# Shaping a nanobody against a GFA family protein

The target is a GFA family protein from Actinomycetota, with this sequence: MATLRGSCQCGGVRFELPDHFLSMSFCHCATCKKISGGVGTASGGVRTESIRLLAGEELVRTYQPEEGSAKTFCSVCGSNLFGSGWPNSEFTSVRLSAIDTPFEKRPDGHIYVRSLAAWETLPDDGLERFEAGRRS

Its binding site combines strands, loops and a short stretch of helix. The nanobody that serves as the binder starts as: EVQLVESGGGLVQPGGSLTLSCAASGFTGNLDRMAWYRQAPGKKRELVAGILRYDILVYMDSVKGRFTISRDNAKNSVYLQMNSLRAEDTAVYYCATVIDESGRYVAVWGQGTLVTVSS

Predicted starting complex, target first:
Amino acid sequence: MATLRGSCQCGGVRFELPDHFLSMSFCHCATCKKISGGVGTASGGVRTESIRLLAGEELVRTYQPEEGSAKTFCSVCGSNLFGSGWPNSEFTSVRLSAIDTPFEKRPDGHIYVRSLAAWETLPDDGLERFEAGRRS
Amino acid sequence: EVQLVESGGGLVQPGGSLTLSCAASGFTGNLDRMAWYRQAPGKKRELVAGILRYDILVYMDSVKGRFTISRDNAKNSVYLQMNSLRAEDTAVYYCATVIDESGRYVAVWGQGTLVTVSS
């Protein structure tokens, strides 16, 4: 199984994960927009135990809102690395933007499109659109 | 093979100073993450200071203002200037980096150099 490398922008945090995504989506919920500062997040689900944090554990911080995705990020540069799940849940959402190694799998849907802001448009990419979360 | 060799440790009195050195060899290209860690007996190894990508510096709170990390790219060396040393700074100090080798990250650690701060 191929190994993917991930890092934050400043390079202080380094991690690896297997190229074995259980899910992959674009999320457009309000929380994802606020924690990313963009139009949402792009994330892939993996088993938490498969993530190896090789450097920078002391630099990692987590913000956990009462509702919605957590933000696990580099405290030096602010890079968003993981969402909900790390380090204690069975599954962790990994932000695709933090992965440096090329991989083939692609998101197959847009979730929480009911939360699109008035200034947003979704791309015409043919992907399935869900008003809220997926069925499972 | 990338190797890191620390030197400069020793016995020093409280309030004193030491300079630690870390020489990197066997590396081609630029090391964009060089860090000093320390481990006191019975404690976990902890980050002390680092030079990250774009020369961003990081320091643990207890050493800010007392320790300075720097590097000399011509000598592939990283330094930790330690001033105003305290008993709680007593530890084995390690230089460390992470390199990309054959599509995998490899953590590289030096052997460590002992710093003892004692009267």

Numbering runs sequentially along each chain and follows no antibody scheme. The target's strands supply charged R5, R14 and E16 and nonpolar L54 and A55. Its loops contribute C8 through G12 and V76, and the helix adds E58 and L59.

Every structure and binding effect described here is predicted by computation, not measured. Each mutant is compared with its parent, the best design up to that point.

## 1. R33Y

Problem: Binder R33, in CDR1, rests against target G12 and A55 and hydrogen-bonds to the G12 backbone. What happens with tyrosine here?

Solution: The modelled interface improves, and R33Y is carried forward. Y33 still touches both residues but gives up the hydrogen bond. Elsewhere, the backbone of binder L47 gains a bond to target E58, and binder R53 bonds to target S7, so the benefit may be indirect.

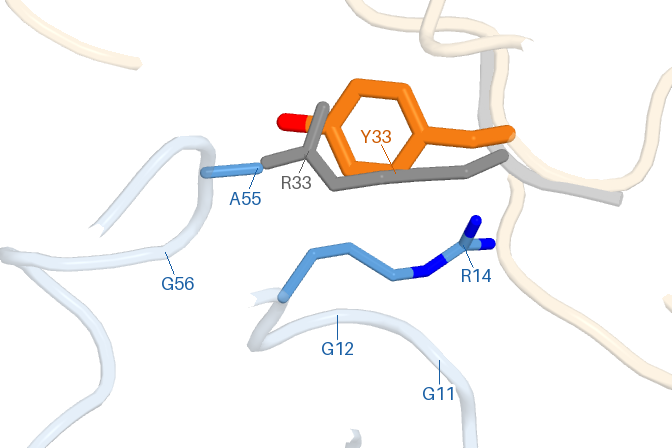
R33Y near target G12, R14 and A55, with the old side chain gray, the new one orange and target residues blue. The close-ups each come from a single predicted structure, whose polar contacts are dashed; some don't hold up in repeat predictions, and the text doesn't count them.

## 2. A107Y

Problem: Binder A107, in CDR3, has no lasting contact with the target. What does a much larger tyrosine do?

Solution: Predicted affinity is about the same, and the parent stays. Y107 reaches target L54 and A55, while binder L47 loses touch with target L59. The gain and loss may cancel.

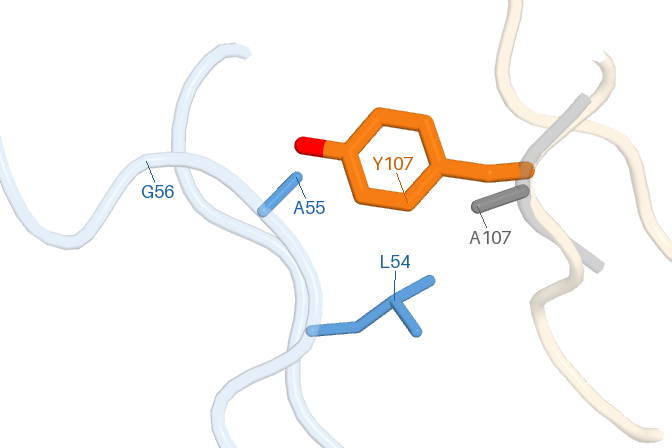
A107Y beside target L54, A55 and G56.

## 3. Y105F

Problem: Binder Y105, in CDR3, lies against target R5, R14, F15, E16 and L54. Its hydroxyl hydrogen-bonds to the target G6 backbone, and its own backbone bonds to target E16. How does phenylalanine compare?

Solution: The mutant is a far poorer predicted binder and is dropped. F105 preserves the packing and the E16 bond but has no hydroxyl to offer G6, suggesting that this polar link matters greatly.

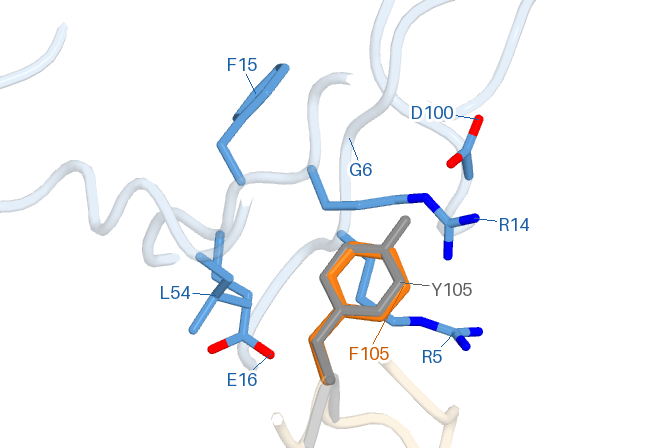
Y105F among target R5, G6, R14, F15, E16 and L54.

## 4. Y105Q

Problem: Binder Y105 combines broad ring packing with its bond to target G6. What follows from substituting polar, flexible glutamine?

Solution: The mutation is computed to be strongly unfavorable, so Y105 remains. The mutant cannot be placed reliably on the target, leaving its contacts unknown. A polar group probably needs the support of a ring here.

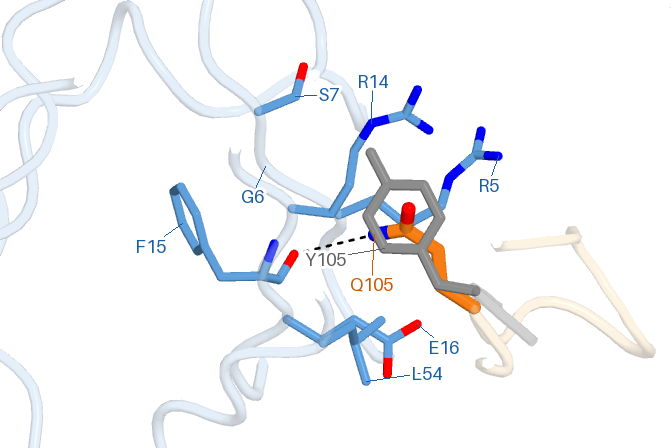
Y105Q with target R5, G6, R14, F15, E16 and L54.

## 5. R53K

Problem: Binder R53, in CDR2, hydrogen-bonds to target S7 and the C8 backbone. It also lies along target C10 and G11, pairs backbones with C10, and sits near the positive target R14. How does lysine fare?

Solution: Predicted affinity decreases sharply, and the parent is retained. K53 keeps the C10 and G11 contacts but loses the bonds to S7 and C8. Since the charge is unchanged, arginine's branched array of hydrogen-bond donors is probably what suits this spot.

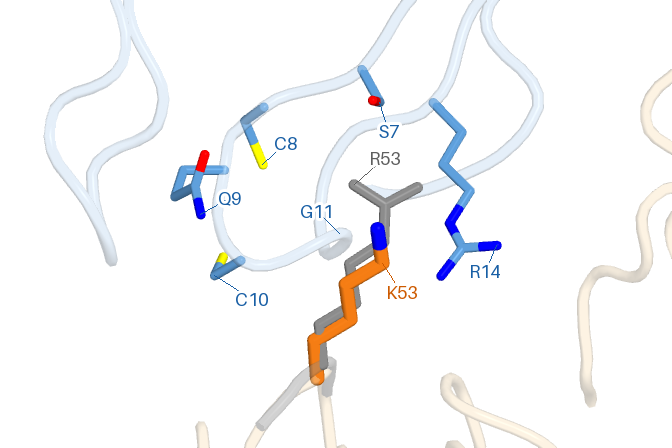
R53K beside target S7, C8, C10, G11 and R14.

## 6. G103D

Problem: Binder G103, in CDR3, only grazes target T3 and R5. What does a negative aspartate do near that arginine?

Solution: The modelled interface deteriorates markedly, so glycine stays. D103 makes no salt bridge and remains in marginal contact, while neighboring binder R104 loses its packing against target T3 and E16. The loop may need a shape that glycine adopts more easily.

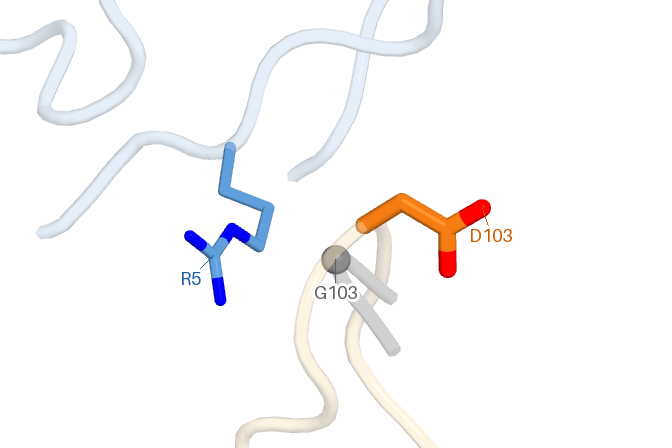
G103D near target R5.

## 7. G29S

Problem: Binder G29, in CDR1, makes no persistent target contact. Does giving it a serine side chain matter?

Solution: The mutation is computed to be roughly neutral and is not kept. S29 does not engage the target either, and the loop seems to have room for it.

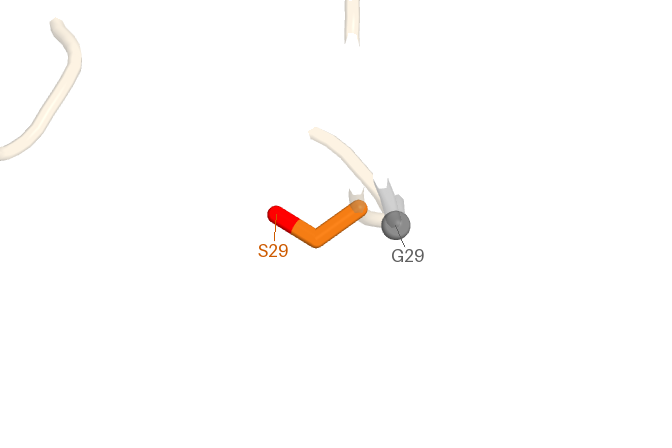
G29S, with no target residue close enough to draw.

## 8. Y54M

Problem: In the parent, binder Y54 of CDR2 just brushes target Q9. What happens when methionine replaces it?

Solution: This mutant is a better predicted binder and becomes the parent, carrying R33Y and Y54M. M54 has no stable contact with the target, so the contacts do not explain the gain.

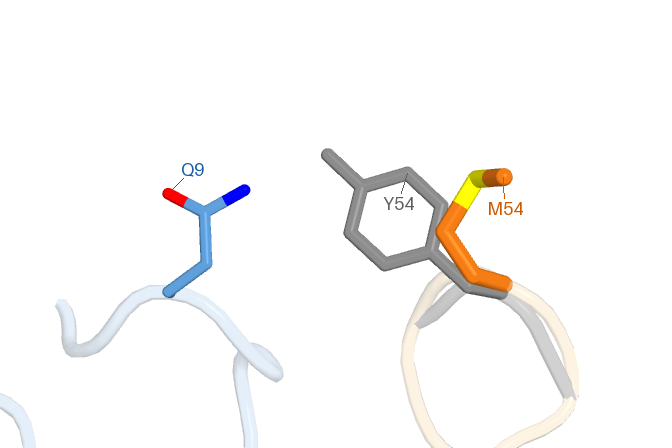
Y54M near target Q9.

## 9. Y33R

Problem: Binder Y33 now leans on target A55. With binder M54 in place, what does restoring arginine do?

Solution: Predicted affinity decreases, and Y33 stays. R33 touches target G12 and A55 and bonds to the G12 backbone. Binder L52 also reaches target V76, and binder R53 bonds to the target Q9 backbone. However, hydrogen bonds from binder L47, R53 and Y105 to target E58, S7 and G6, respectively, disappear. These losses apparently outweigh the gains.

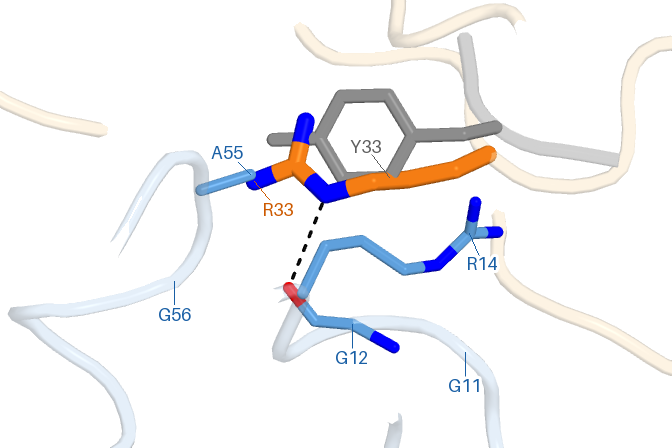
Y33R near target G12, R14 and A55.

## 10. D100Y

Problem: Binder D100, in CDR3, sits against target R5 and forms a salt bridge with it. How does tyrosine perform as that arginine's partner?

Solution: The change is computed to be highly unfavorable and is discarded. Y100 still touches R5, but a neutral ring cannot form the salt bridge. Binder Y105 also loses its bond to target G6 and its contact with F15, so the charge pair may help position CDR3.

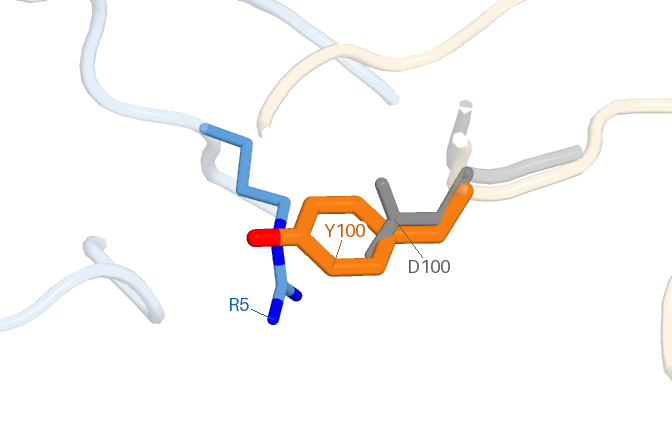
D100Y beside target R5.

## 11. N30S

Problem: Binder N30, in CDR1, has no regular partner on the target. What is the effect of the smaller serine?

Solution: The modelled interface is essentially unchanged, and the parent stands. S30 finds no partner either, which probably explains the indifference.

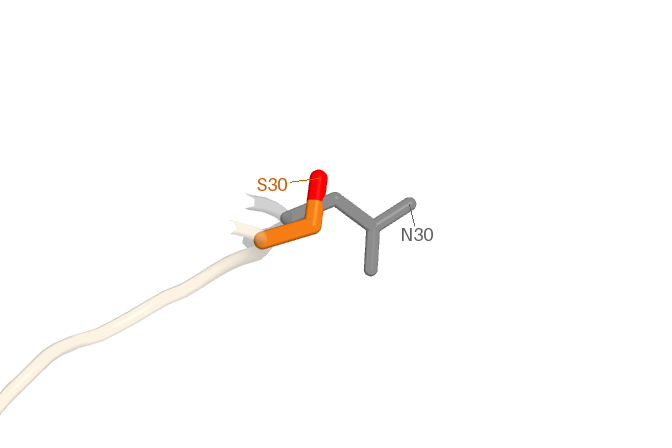
N30S, with no target residue near enough to show.

## 12. Y105W

Problem: Binder Y105 still nestles among target R5, R14, F15, E16 and L54, with hydrogen bonds to G6 and E16. What does the bulkier tryptophan do?

Solution: Predicted affinity increases, and Y105W joins the parent. W105 retains those contacts, adds a hydrogen bond to the target F15 backbone, and bonds through its own backbone to target R52. Like tyrosine, tryptophan pairs an aromatic surface with a hydrogen-bond donor, whereas phenylalanine and glutamine each lack one of these features. Its larger ring system may fit the site more fully.

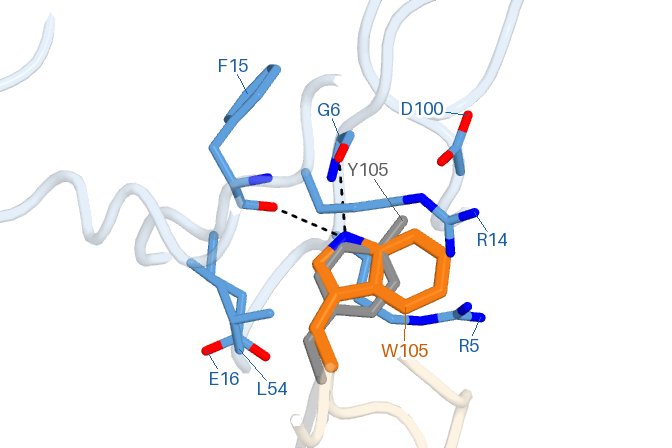
Y105W among target R5, G6, R14, F15, E16 and L54.

## 13. N30D

Problem: Binder N30 still makes no sustained target contact. Does aspartate, similar in shape but negative, change anything?

Solution: Predicted affinity hardly moves, so N30 remains. D30 also stays out of contact, and its charge is probably too far from the target to matter.

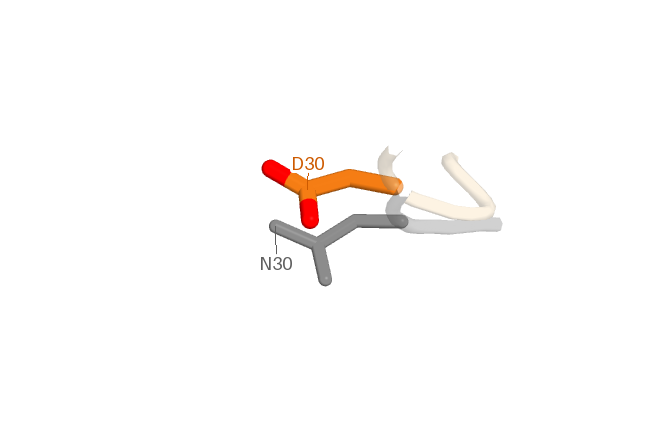
N30D, with no target residue within drawing range.

## 14. I56D

Problem: Binder I56, in CDR2, lightly touches target C10 and V76. What comes of placing aspartate here?

Solution: The result is a much poorer predicted binder, which is set aside. D56 only skims C10, the nanobody shifts on the target, and the backbone of binder G103 loses a hydrogen bond to target R5. A charge may be costly beside this nonpolar patch, even where direct contact is light.

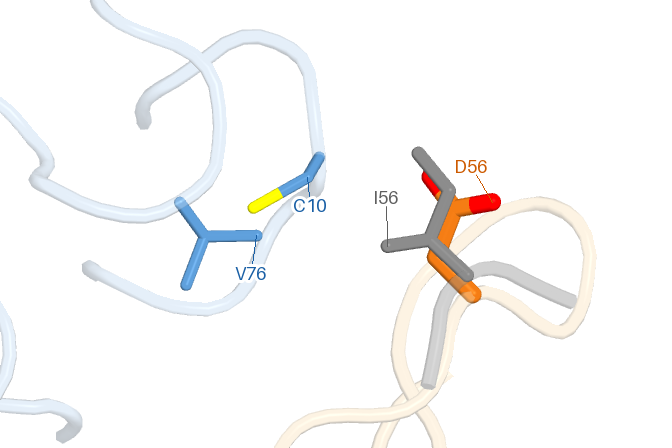
I56D near target C10 and V76.

## 15. Y33R

Problem: Binder Y33 rests on target A55. How does arginine compare now that the parent carries W105?

Solution: This time the mutation is computed to be about neutral, and the parent keeps Y33. R33 bonds to the target G12 backbone and touches G12 and R14. Binder L47 again loses its bond to target E58, but the bonds to target S7 and G6 survive, which may explain why the earlier penalty is absent.

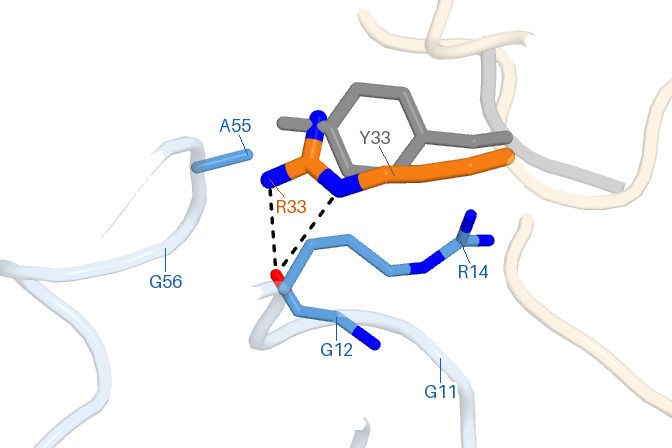
Y33R beside target G12, R14 and A55.

## 16. D100Y

Problem: Binder D100 still forms its salt bridge with target R5. What does tyrosine do here alongside binder W105?

Solution: The modelled interface again deteriorates severely, and D100 is kept. Y100 lies against R5 without the salt bridge, and binder G103 loses its backbone bond to the same residue. The large penalty in both parents points to a need for the negative charge.

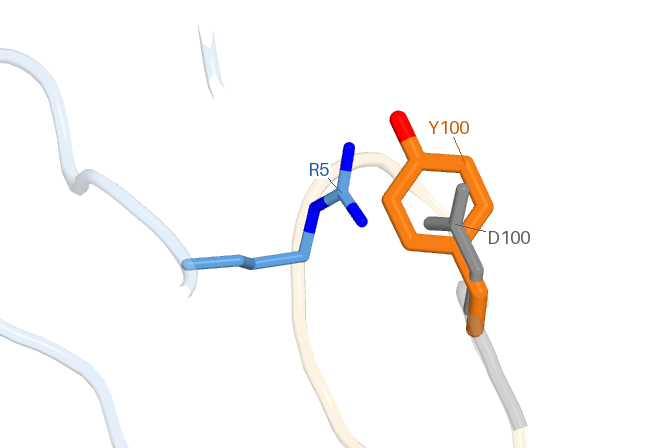
D100Y next to target R5.

## 17. L52S

Problem: Binder L52, in CDR2, sits against target C10 and G12. How does a small, polar serine fare on this loop?

Solution: Predicted affinity decreases steeply, so leucine stays. No dependable arrangement of the complex emerges, so the new contacts cannot be described. Leucine's nonpolar bulk plausibly helps seat CDR2 on the target loop.

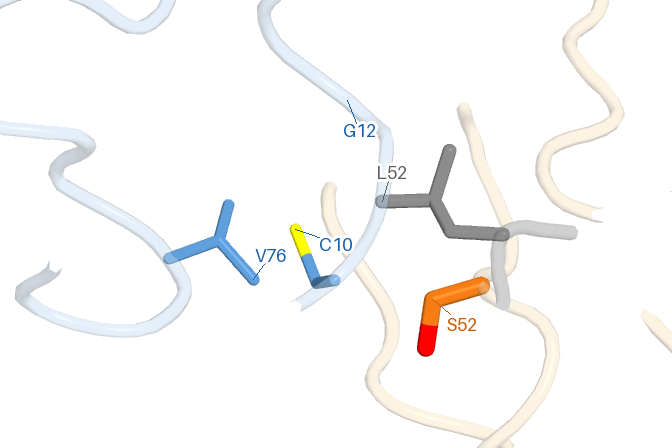
L52S near target C10, G12 and V76.

## 18. G29S

Problem: Binder G29 remains without a consistent target contact. What does serine do in a parent that now has M54 and W105?

Solution: The mutant is a comparable predicted binder, and the parent is unchanged. S29 again makes no lasting contact, consistent with a position outside the interface.

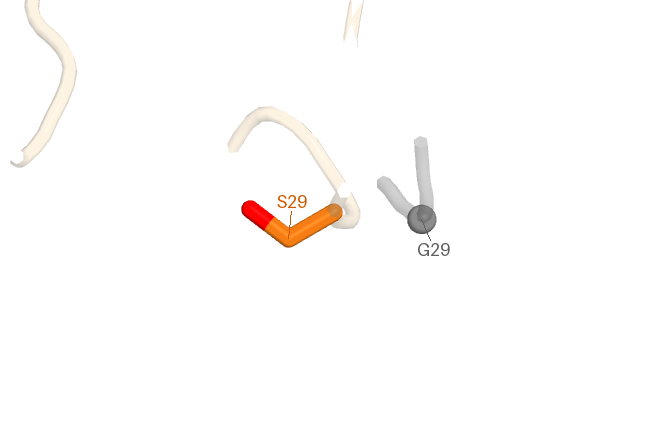
G29S, with no target residue close enough to appear.

## What the target wants from a binder

The best design carries R33Y, Y54M and Y105W. It is a far better predicted binder than the starting nanobody, and its interface is modelled with confidence.

Its sequence is: EVQLVESGGGLVQPGGSLTLSCAASGFTGNLDYMAWYRQAPGKKRELVAGILRMDILVYMDSVKGRFTISRDNAKNSVYLQMNSLRAEDTAVYYCATVIDESGRWVAVWGQGTLVTVSS

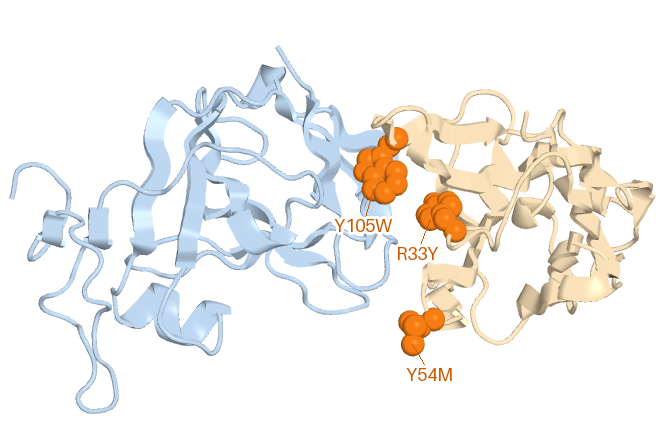
The final complex, with the target pale blue, the binder pale orange and the side chains changed by R33Y, Y54M and Y105W as orange spheres.

Against the target's strands, the predictions favor an aromatic side chain that can donate a hydrogen bond at binder position 105, with tryptophan ahead of tyrosine. They also favor aspartate at binder position 100, paired with target R5, and glycine at 103. Along the target's C8 to G12 loop, they favor nonpolar leucine at binder position 52 and hydrogen-bonding arginine at 53.

Methionine is preferred to tyrosine at binder position 54 for no evident structural reason, while tyrosine's advantage at 33 depends on the surrounding sequence. Salt bridges from binder D32 to target R14 and from binder R104 to target E16 complete the modelled interface, together with packing by binder L47, V58 and V98, though none of these is tested by mutation.

The substitutions tried at binder positions 29, 30 and 107 make little computed difference. The predictions argue against removing the ring or the donor at 105, replacing the charge at 100 with tyrosine, shrinking 52 to serine, using lysine at 53, or putting aspartate at 56 or 103.